The starting design was a 117-residue nanobody modelled against a YCII-related domain-containing protein from Pleosporales. The target sequence may cover just one domain of that protein.

Target: MATGSAPLQEWLVIIPDHVGALNKRLAARPKHLEGLKKDREDLWLWGGAMLEEPIEPGSTDPPKMKGSAMLIGAKTKEEVIERVKKDVYVDEGVWDLEKIQIIPFKSALRKAL

Starting nanobody: QVQLQESGGGLVQAGGSLRLSCAASGSLVNIYRMGWYRQAPGKQRELVAVILGRKINYADSVKGRFTISRDNAKNTVYLQMDSLRPEDTAVYYCNARLVGAPGVQYWGQGTQVTVSS

This is the structural model for those sequences.
């Protein structure tokens, strides 16, 4: 239940990377993950990398990532926009914000693989 | 749904300085990239300076002479132009790009900068 302000909404966020950004993404990823840890606990509900192709079982190669998908808890779409604009992936030329999709979402099922 | 208004252009002698302003209005939260371009007569419009996130980039021809800055409280981006040269003569345009709007750019109407020798 919301605690005295407008309730959080779920937002499905899909952000493709810029063409050719894989090396920049790999280099920036540690700072990106550290930034997520500093955000409020209920902002990043889940997230991960979009891939060019499925991971081969047993592979130790870095995945061929091409973007991010995540579920964000926020009161408004504007709050989502403000947070993604400030991410290190924007500063480092990873995320292509022109192609962002921000879609109001209602989770039905969530299970860990 | 963003409007951009440039100001601060004019005539100045070589070696002088000008400060351009670009005031933004409308759906400001959506702006993720703002910058300055310029177009001299008979030439293509070229990038001068841009703010993208926390990063700033300059065209090589203006590095060390021009400074882009932003005043978030006034929703205004500035271009401080020092050590001006006759080849800096152009119409200067403010530009903005918005999240979620592929291929869409917003432009001001431009402000003339003329540098006399």
């Amino acid at each position: 239940m919301a605690t005295g302000s407008a309730p959080l909404q779920e937002w499905l966020v899909i952000i493709p990377d810029h063409v050719g950004a894989l090396n920049k993404r790999l280099a920036a990823r540690p700072k990106h993950l550290e930034g997520l840890k500093k955000d409020r606990e209920d902002l990043w509900l889940w997230g991960g990398a979009m891939l060019e192709e499925p991971i081969e079982p047993g592979s130790t190669d870095p995945p061929k990532m091409k973007g991010s998908a995540m579920l964000i808890g926020a009161k408004t779409k504007e709050e989502v926009i403000e947070r993604v604009k400030k991410d290190v992936y924007v500063d480092e030329g990873v995320w292509d914000l022109e192609k962002i999709q921000i879609i109001p979402f209602k989770s039905a099922l969530r299970k860990a693989l | 749904q963003v409007q951009l208004q440039e100001s601060g252009g004019g005539l100045v002698q070589a070696g002088g300085s000008l400060r351009l302003s670009c005031a933004a209005s409308g759906s400001l939260v959506n702006i993720y990239r703002m910058g300055w371009y310029r177009q001299a007569p008979g030439k293509q419009r070229e990038l001068v300076a841009v703010i993208l996130g926390r990063k700033i980039n300059y065209a090589d021809s203006v590095k060390g002479r021009f400074t882009i800055s932003r005043d978030n409280a006034k929703n205004t981006v500035y271009l401080q132009m020092d050590s001006l040269r006759p080849e800096d003569t152009a119409v200067y345009y403010c530009n903005a790009r918005l999240v979620g709007a592929p291929g869409v750019q917003y432009w001001g109407q431009g402000t003339q900068v003329t540098v006399s020798s």

All three binding loops reached the target. CDR1 lay against the helix bearing target Glu78, Ile81, Glu82 and Lys85, while CDR2 met target Lys86, Val90, Asp91 and Glu92. CDR3 ran along the target loop around Leu97 and Glu98, hydrogen-bonding backbone to backbone. Residues are numbered sequentially along each chain, not by an antibody scheme.

Every structure here was computed, and every verdict on binding is a prediction drawn from a modelled interface, not a measurement. Each round made a mutation in the best design so far, called the parent.

The first round tried I31W in CDR1, where the binder's Ile31 made a hydrogen bond from its backbone to target Lys85. The variant came out far behind in the prediction and could not be placed reliably on the target. Tryptophan has the same backbone atoms to offer, so the trouble presumably lay in how its side chain affected the loop's shape.

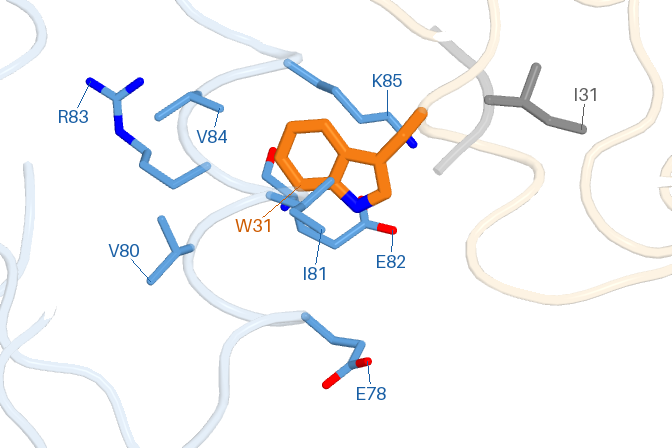
I31W is overlaid on the parent's pose near target Ile81, Glu82 and Lys85, with the old side chain gray, the new one orange and target residues blue. Dashes in these pictures mark polar contacts in a single prediction; the text counts only contacts that most of the models share.

Next, V99F enlarged a CDR3 valine that nestled against target Ile81, Lys85 and Leu97. The prediction put it behind the parent. Phenylalanine kept those neighbours and also reached target Val84 and Ile100, so touching more of the target was not enough. The ring may have crowded a space that valine already filled comfortably.

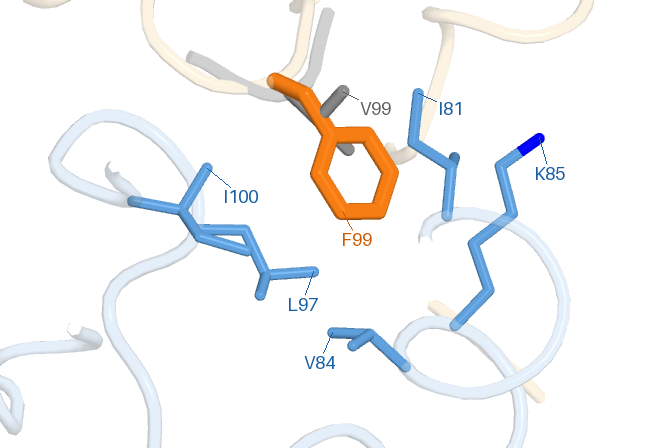
V99F is shown with target Ile81, Val84, Lys85, Leu97 and Ile100.

A101Q lengthened a CDR3 residue whose backbone was hydrogen-bonded to the backbone of target Glu98. This one came out ahead in the prediction and became the parent. Gln101 made the same bond and nothing new, so the contacts do not explain the gain. A polar side chain may simply have suited this part of the loop.

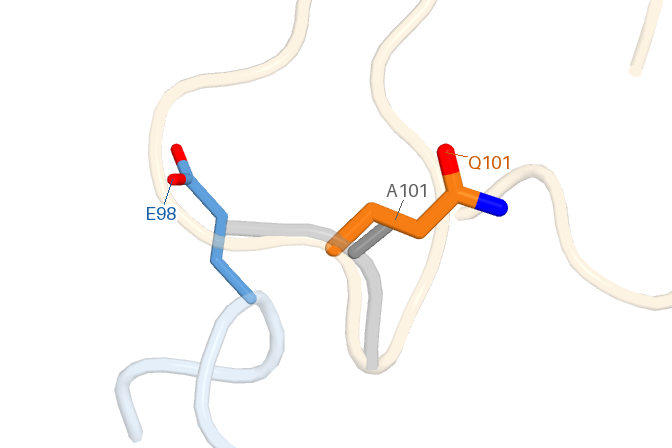
A101Q appears beside target Glu98.

Next door, G100H gave a side chain to a glycine that paired with the backbone of target Leu97 and Glu98. It fell behind in the prediction. Histidine preserved the pairing, leaned on target Ile100 and hydrogen-bonded to its backbone, while the binder's Val99 lost its packing against target Lys85. Glycine can adopt backbone angles that other residues find costly, and that freedom may have been worth more than the added contacts.

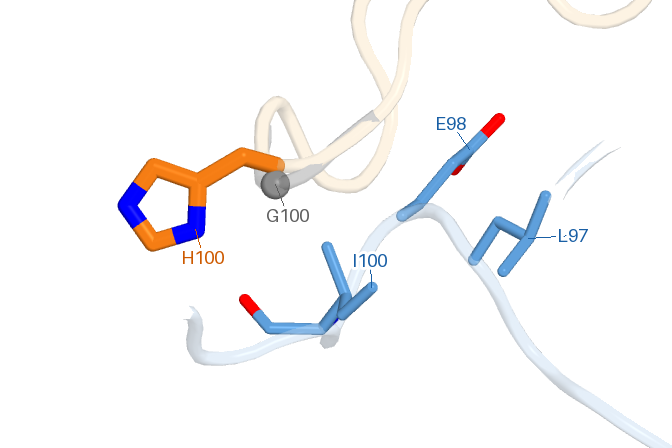
G100H is drawn with target Leu97, Glu98 and Ile100.

Y32F removed the hydroxyl from a CDR1 tyrosine whose ring, in this parent, rested against target Lys85, Leu97 and Glu98. The variant moved ahead in the prediction, and Y32F was carried forward with A101Q. Phe32 touched the same residues. Elsewhere, the binder's Val29 picked up packing against target Ile81, and its Val99 lost packing against target Lys85. The hydroxyl had no hydrogen bond to the target in the parent, so removing it may have spared the cost of partly burying an unpaired polar group.

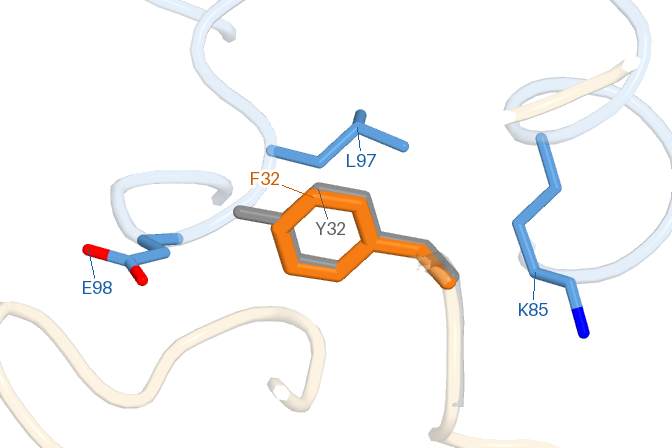
Y32F is shown among target Lys85, Leu97 and Glu98.

Back in CDR3, G103S replaced a glycine that hydrogen-bonded through its backbone to target Glu98. The prediction left the variant behind its parent. Serine retained the bond, and the binder's Val99 regained its contact with target Lys85. No lost interaction accounts for the result, though the loop may have needed glycine's flexibility here.

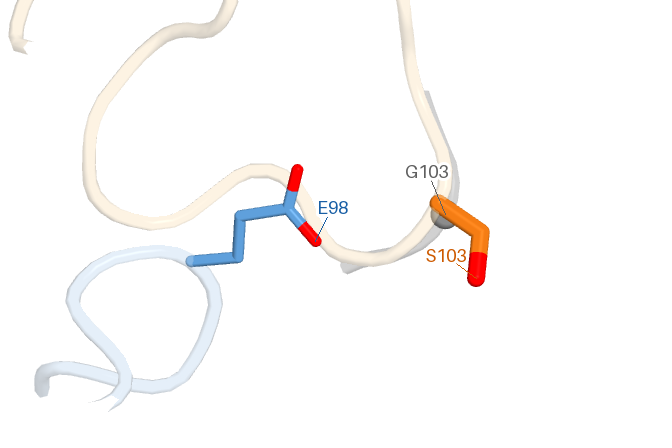
G103S is pictured next to target Glu98.

V29R put a long, positive side chain into CDR1. The binder's Val29 had been lying against target Glu78, Ile81 and Glu82, with a backbone hydrogen bond to target Lys85. Arginine came out behind in the prediction. It held on to the backbone bond and the Glu78 contact, but gave up Ile81 and Glu82 and formed no salt bridge with either glutamate. A compact fit against the helix apparently counted for more than opposite charges nearby.

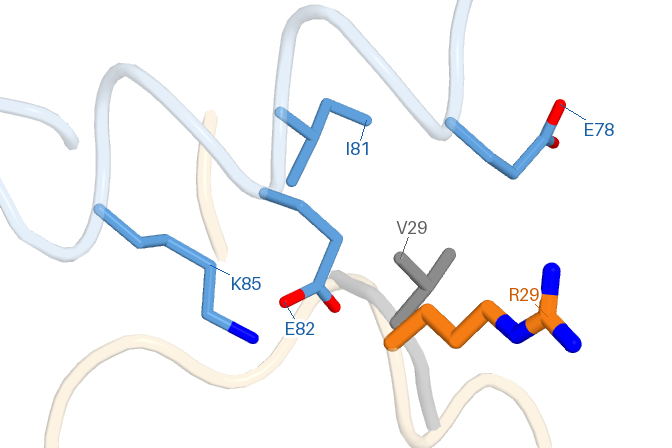
V29R is shown with target Glu78, Ile81, Glu82 and Lys85.

L28A trimmed a CDR1 leucine that only grazed target Lys85. Variant and parent finished about level in the prediction, and the parent was kept. Alanine had no consistent contact with the target, and the binder's Val29 no longer packed against target Ile81. The leucine side chain seemed to contribute little at this edge of the interface.

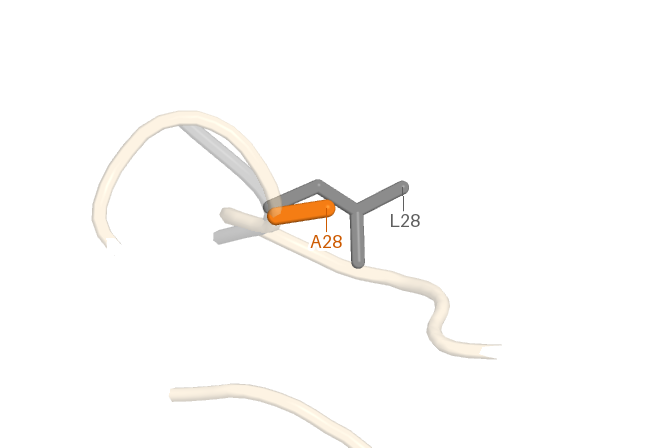
L28A is shown with no target residue close enough to draw.

In CDR2, K55I swapped out a lysine that lay against target Asp91 and formed a salt bridge with target Glu92. The mutation landed behind in the prediction. Isoleucine still touched Asp91, but the salt bridge was gone. A purely hydrophobic side chain was probably a poor neighbour for these acidic residues, whereas lysine offered both a hydrocarbon stem and a complementary charge.

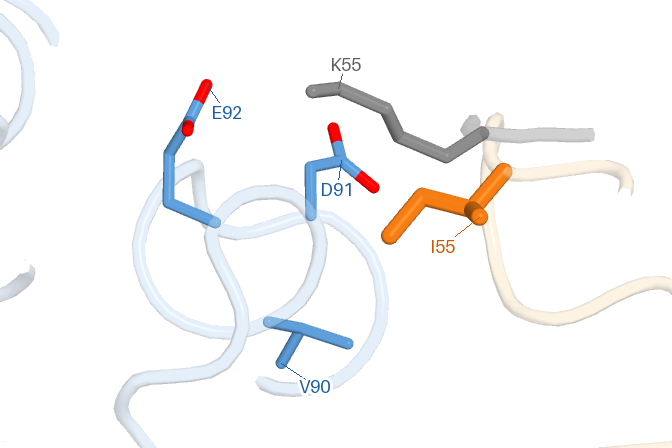
K55I is drawn alongside target Val90, Asp91 and Glu92.

I31N placed a polar residue of similar size at the CDR1 isoleucine whose backbone bonded to target Lys85. In the prediction it trailed far behind the parent. No dependable arrangement of the complex emerged, leaving no new contacts to read. With tryptophan also faring badly, bulk alone was an unlikely explanation, and isoleucine's branched, hydrophobic shape may have been supporting the loop.

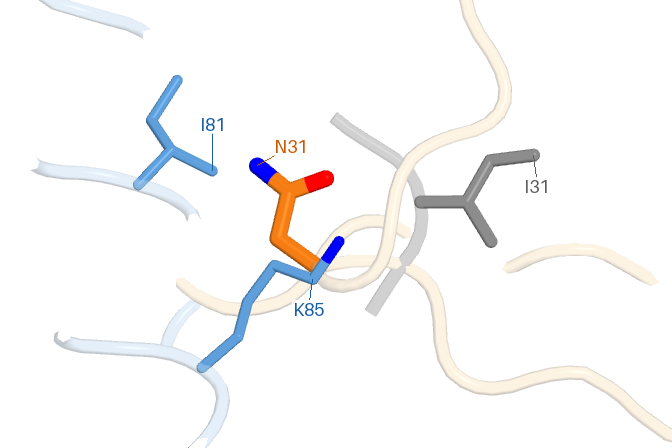
I31N is overlaid on the parent's pose beside target Ile81 and Lys85.

N30S shortened the neighbouring CDR1 asparagine, which just brushed target Ile81. The prediction was roughly a tie, so Asn30 stayed. Serine made the same glancing contact, suggesting that either small polar residue could serve at a position so lightly involved with the target.

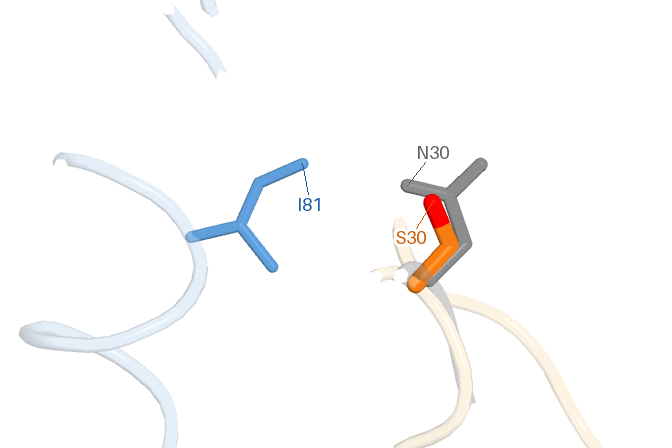
N30S appears near target Ile81.

I31E introduced a negative charge at the binder's Ile31, whose backbone partner was the positively charged target Lys85. This variant came out far behind in the prediction, with no trustworthy placement on the target. Aromatic, polar and acidic replacements had now all fared alike. The simplest inference was that isoleucine helped hold CDR1 in shape, a job its contacts with the target would not reveal.

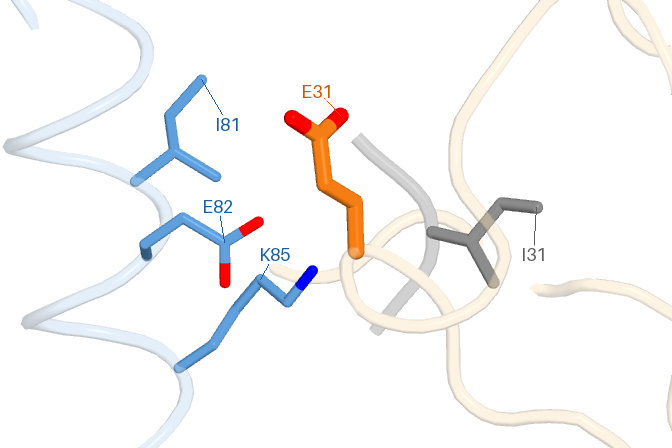
I31E is laid onto the parent's pose with target Ile81, Glu82 and Lys85.

G53F added an aromatic ring to CDR2, where glycine made only faint contact with target Lys85, Val90 and Asp91. The prediction placed it ahead, and G53F joined Y32F and A101Q in the parent. Phe53 settled against target Lys86 and made a backbone hydrogen bond to target Asp91. The binder's Lys55 gained a backbone bond to Asp91 too, although its Leu52 lost contact with target Val90. The ring probably benefited from lying along the hydrocarbon part of Lys86, and may have positioned the loop better for Asp91.

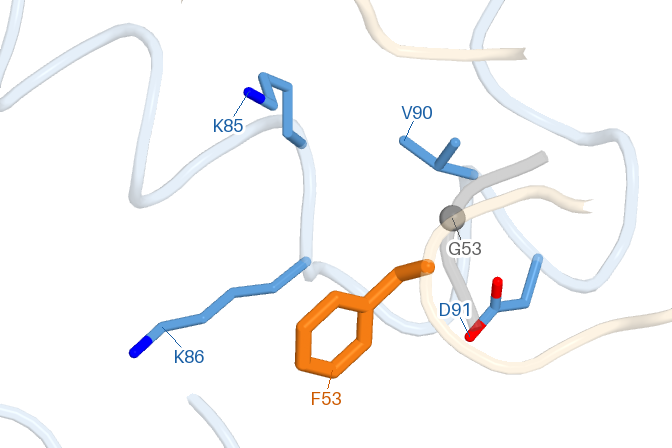
G53F is shown with target Lys85, Lys86, Val90 and Asp91.

R54H changed the adjacent CDR2 arginine, which in this parent engaged target Asp91 only through a backbone hydrogen bond. Histidine ended up behind in the prediction. It kept that bond and added both packing and further hydrogen bonding to Asp91, so the contacts give no clear reason. Because histidine is mostly neutral, the loss of positive charge near an acidic patch is one possibility.

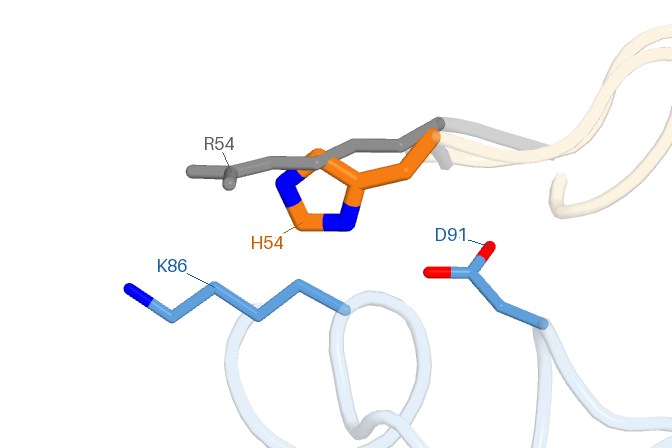
R54H is pictured with target Lys86 and Asp91.

G103A added a methyl group to the CDR3 glycine whose backbone bonded to target Glu98. It came out behind the parent in the prediction. Alanine scarcely reached Glu98, and the binder's Arg97 lost its salt bridge to that residue. The binder's Arg54 gained packing and a salt bridge with target Asp91, plus a hydrogen bond to the backbone of target Lys86, but these evidently did not compensate. Since serine had also fallen behind while keeping its bond, a conformational need for glycine seemed the best shared explanation.

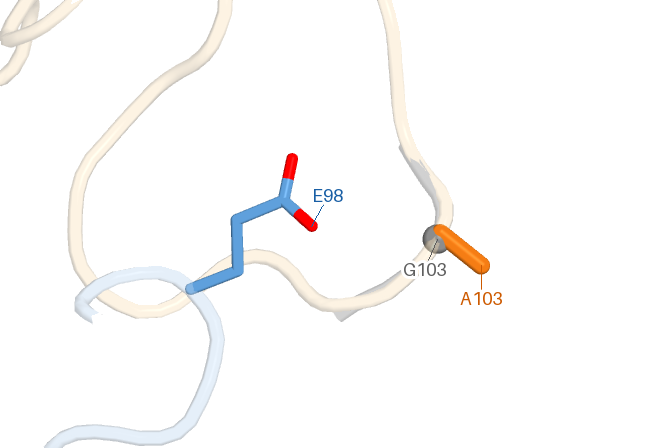
G103A is drawn beside target Glu98.

F53E put an acid in place of the CDR2 phenylalanine, which rested on target Lys86 and bonded through its backbone to target Asp91. The prediction set the variant behind, and Phe53 stayed. Glutamate touched target Lys85 and Lys86 and formed a salt bridge with Lys85, while the binder's Arg54 gained a hydrogen bond to the Lys86 backbone. However, binder positions 53 and 55 both lost their backbone bonds to Asp91. The new charge pair probably could not repay the loss of those bonds and the ring.

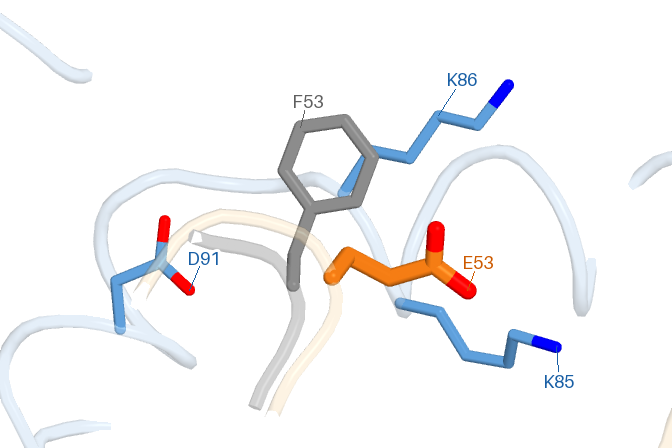
F53E is shown with target Lys85, Lys86 and Asp91.

The best design overall carried Y32F, G53F and A101Q. It came out far ahead of the starting nanobody in the prediction, with a confidently modelled interface.

Final nanobody: QVQLQESGGGLVQAGGSLRLSCAASGSLVNIFRMGWYRQAPGKQRELVAVILFRKINYADSVKGRFTISRDNAKNTVYLQMDSLRPEDTAVYYCNARLVGQPGVQYWGQGTQVTVSS

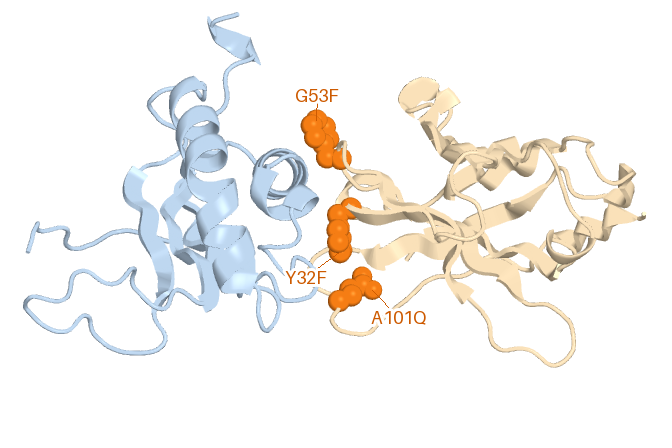
The whole final complex is shown with the target pale blue, the binder pale orange and the side chains that differ from the start as orange spheres.

For this target, the predictions favored a binder that combined well-fitted hydrophobic side chains with backbone hydrogen bonds to target Lys85, Asp91, Leu97 and Glu98. Compact valines at binder positions 29 and 99 covered target Ile81. Phenylalanine was preferred at binder position 32, against target Lys85, Leu97 and Glu98, and at position 53, against target Lys86. Near the target's Asp91 and Glu92, the binder's positive Arg54 and Lys55 did better than their replacements, though neither formed a salt bridge in the final model. Target Glu98 was held by a salt bridge from the binder's Arg97, packing from its Pro102 and the CDR3 backbone, with glutamine preferred over alanine at binder position 101.

The predictions argued most strongly against replacing the binder's Ile31. They also disfavored adding side chains to its Gly100 or Gly103, enlarging Val29 or Val99, and trading hydrophobic packing for a charge merely because an opposite charge lay nearby.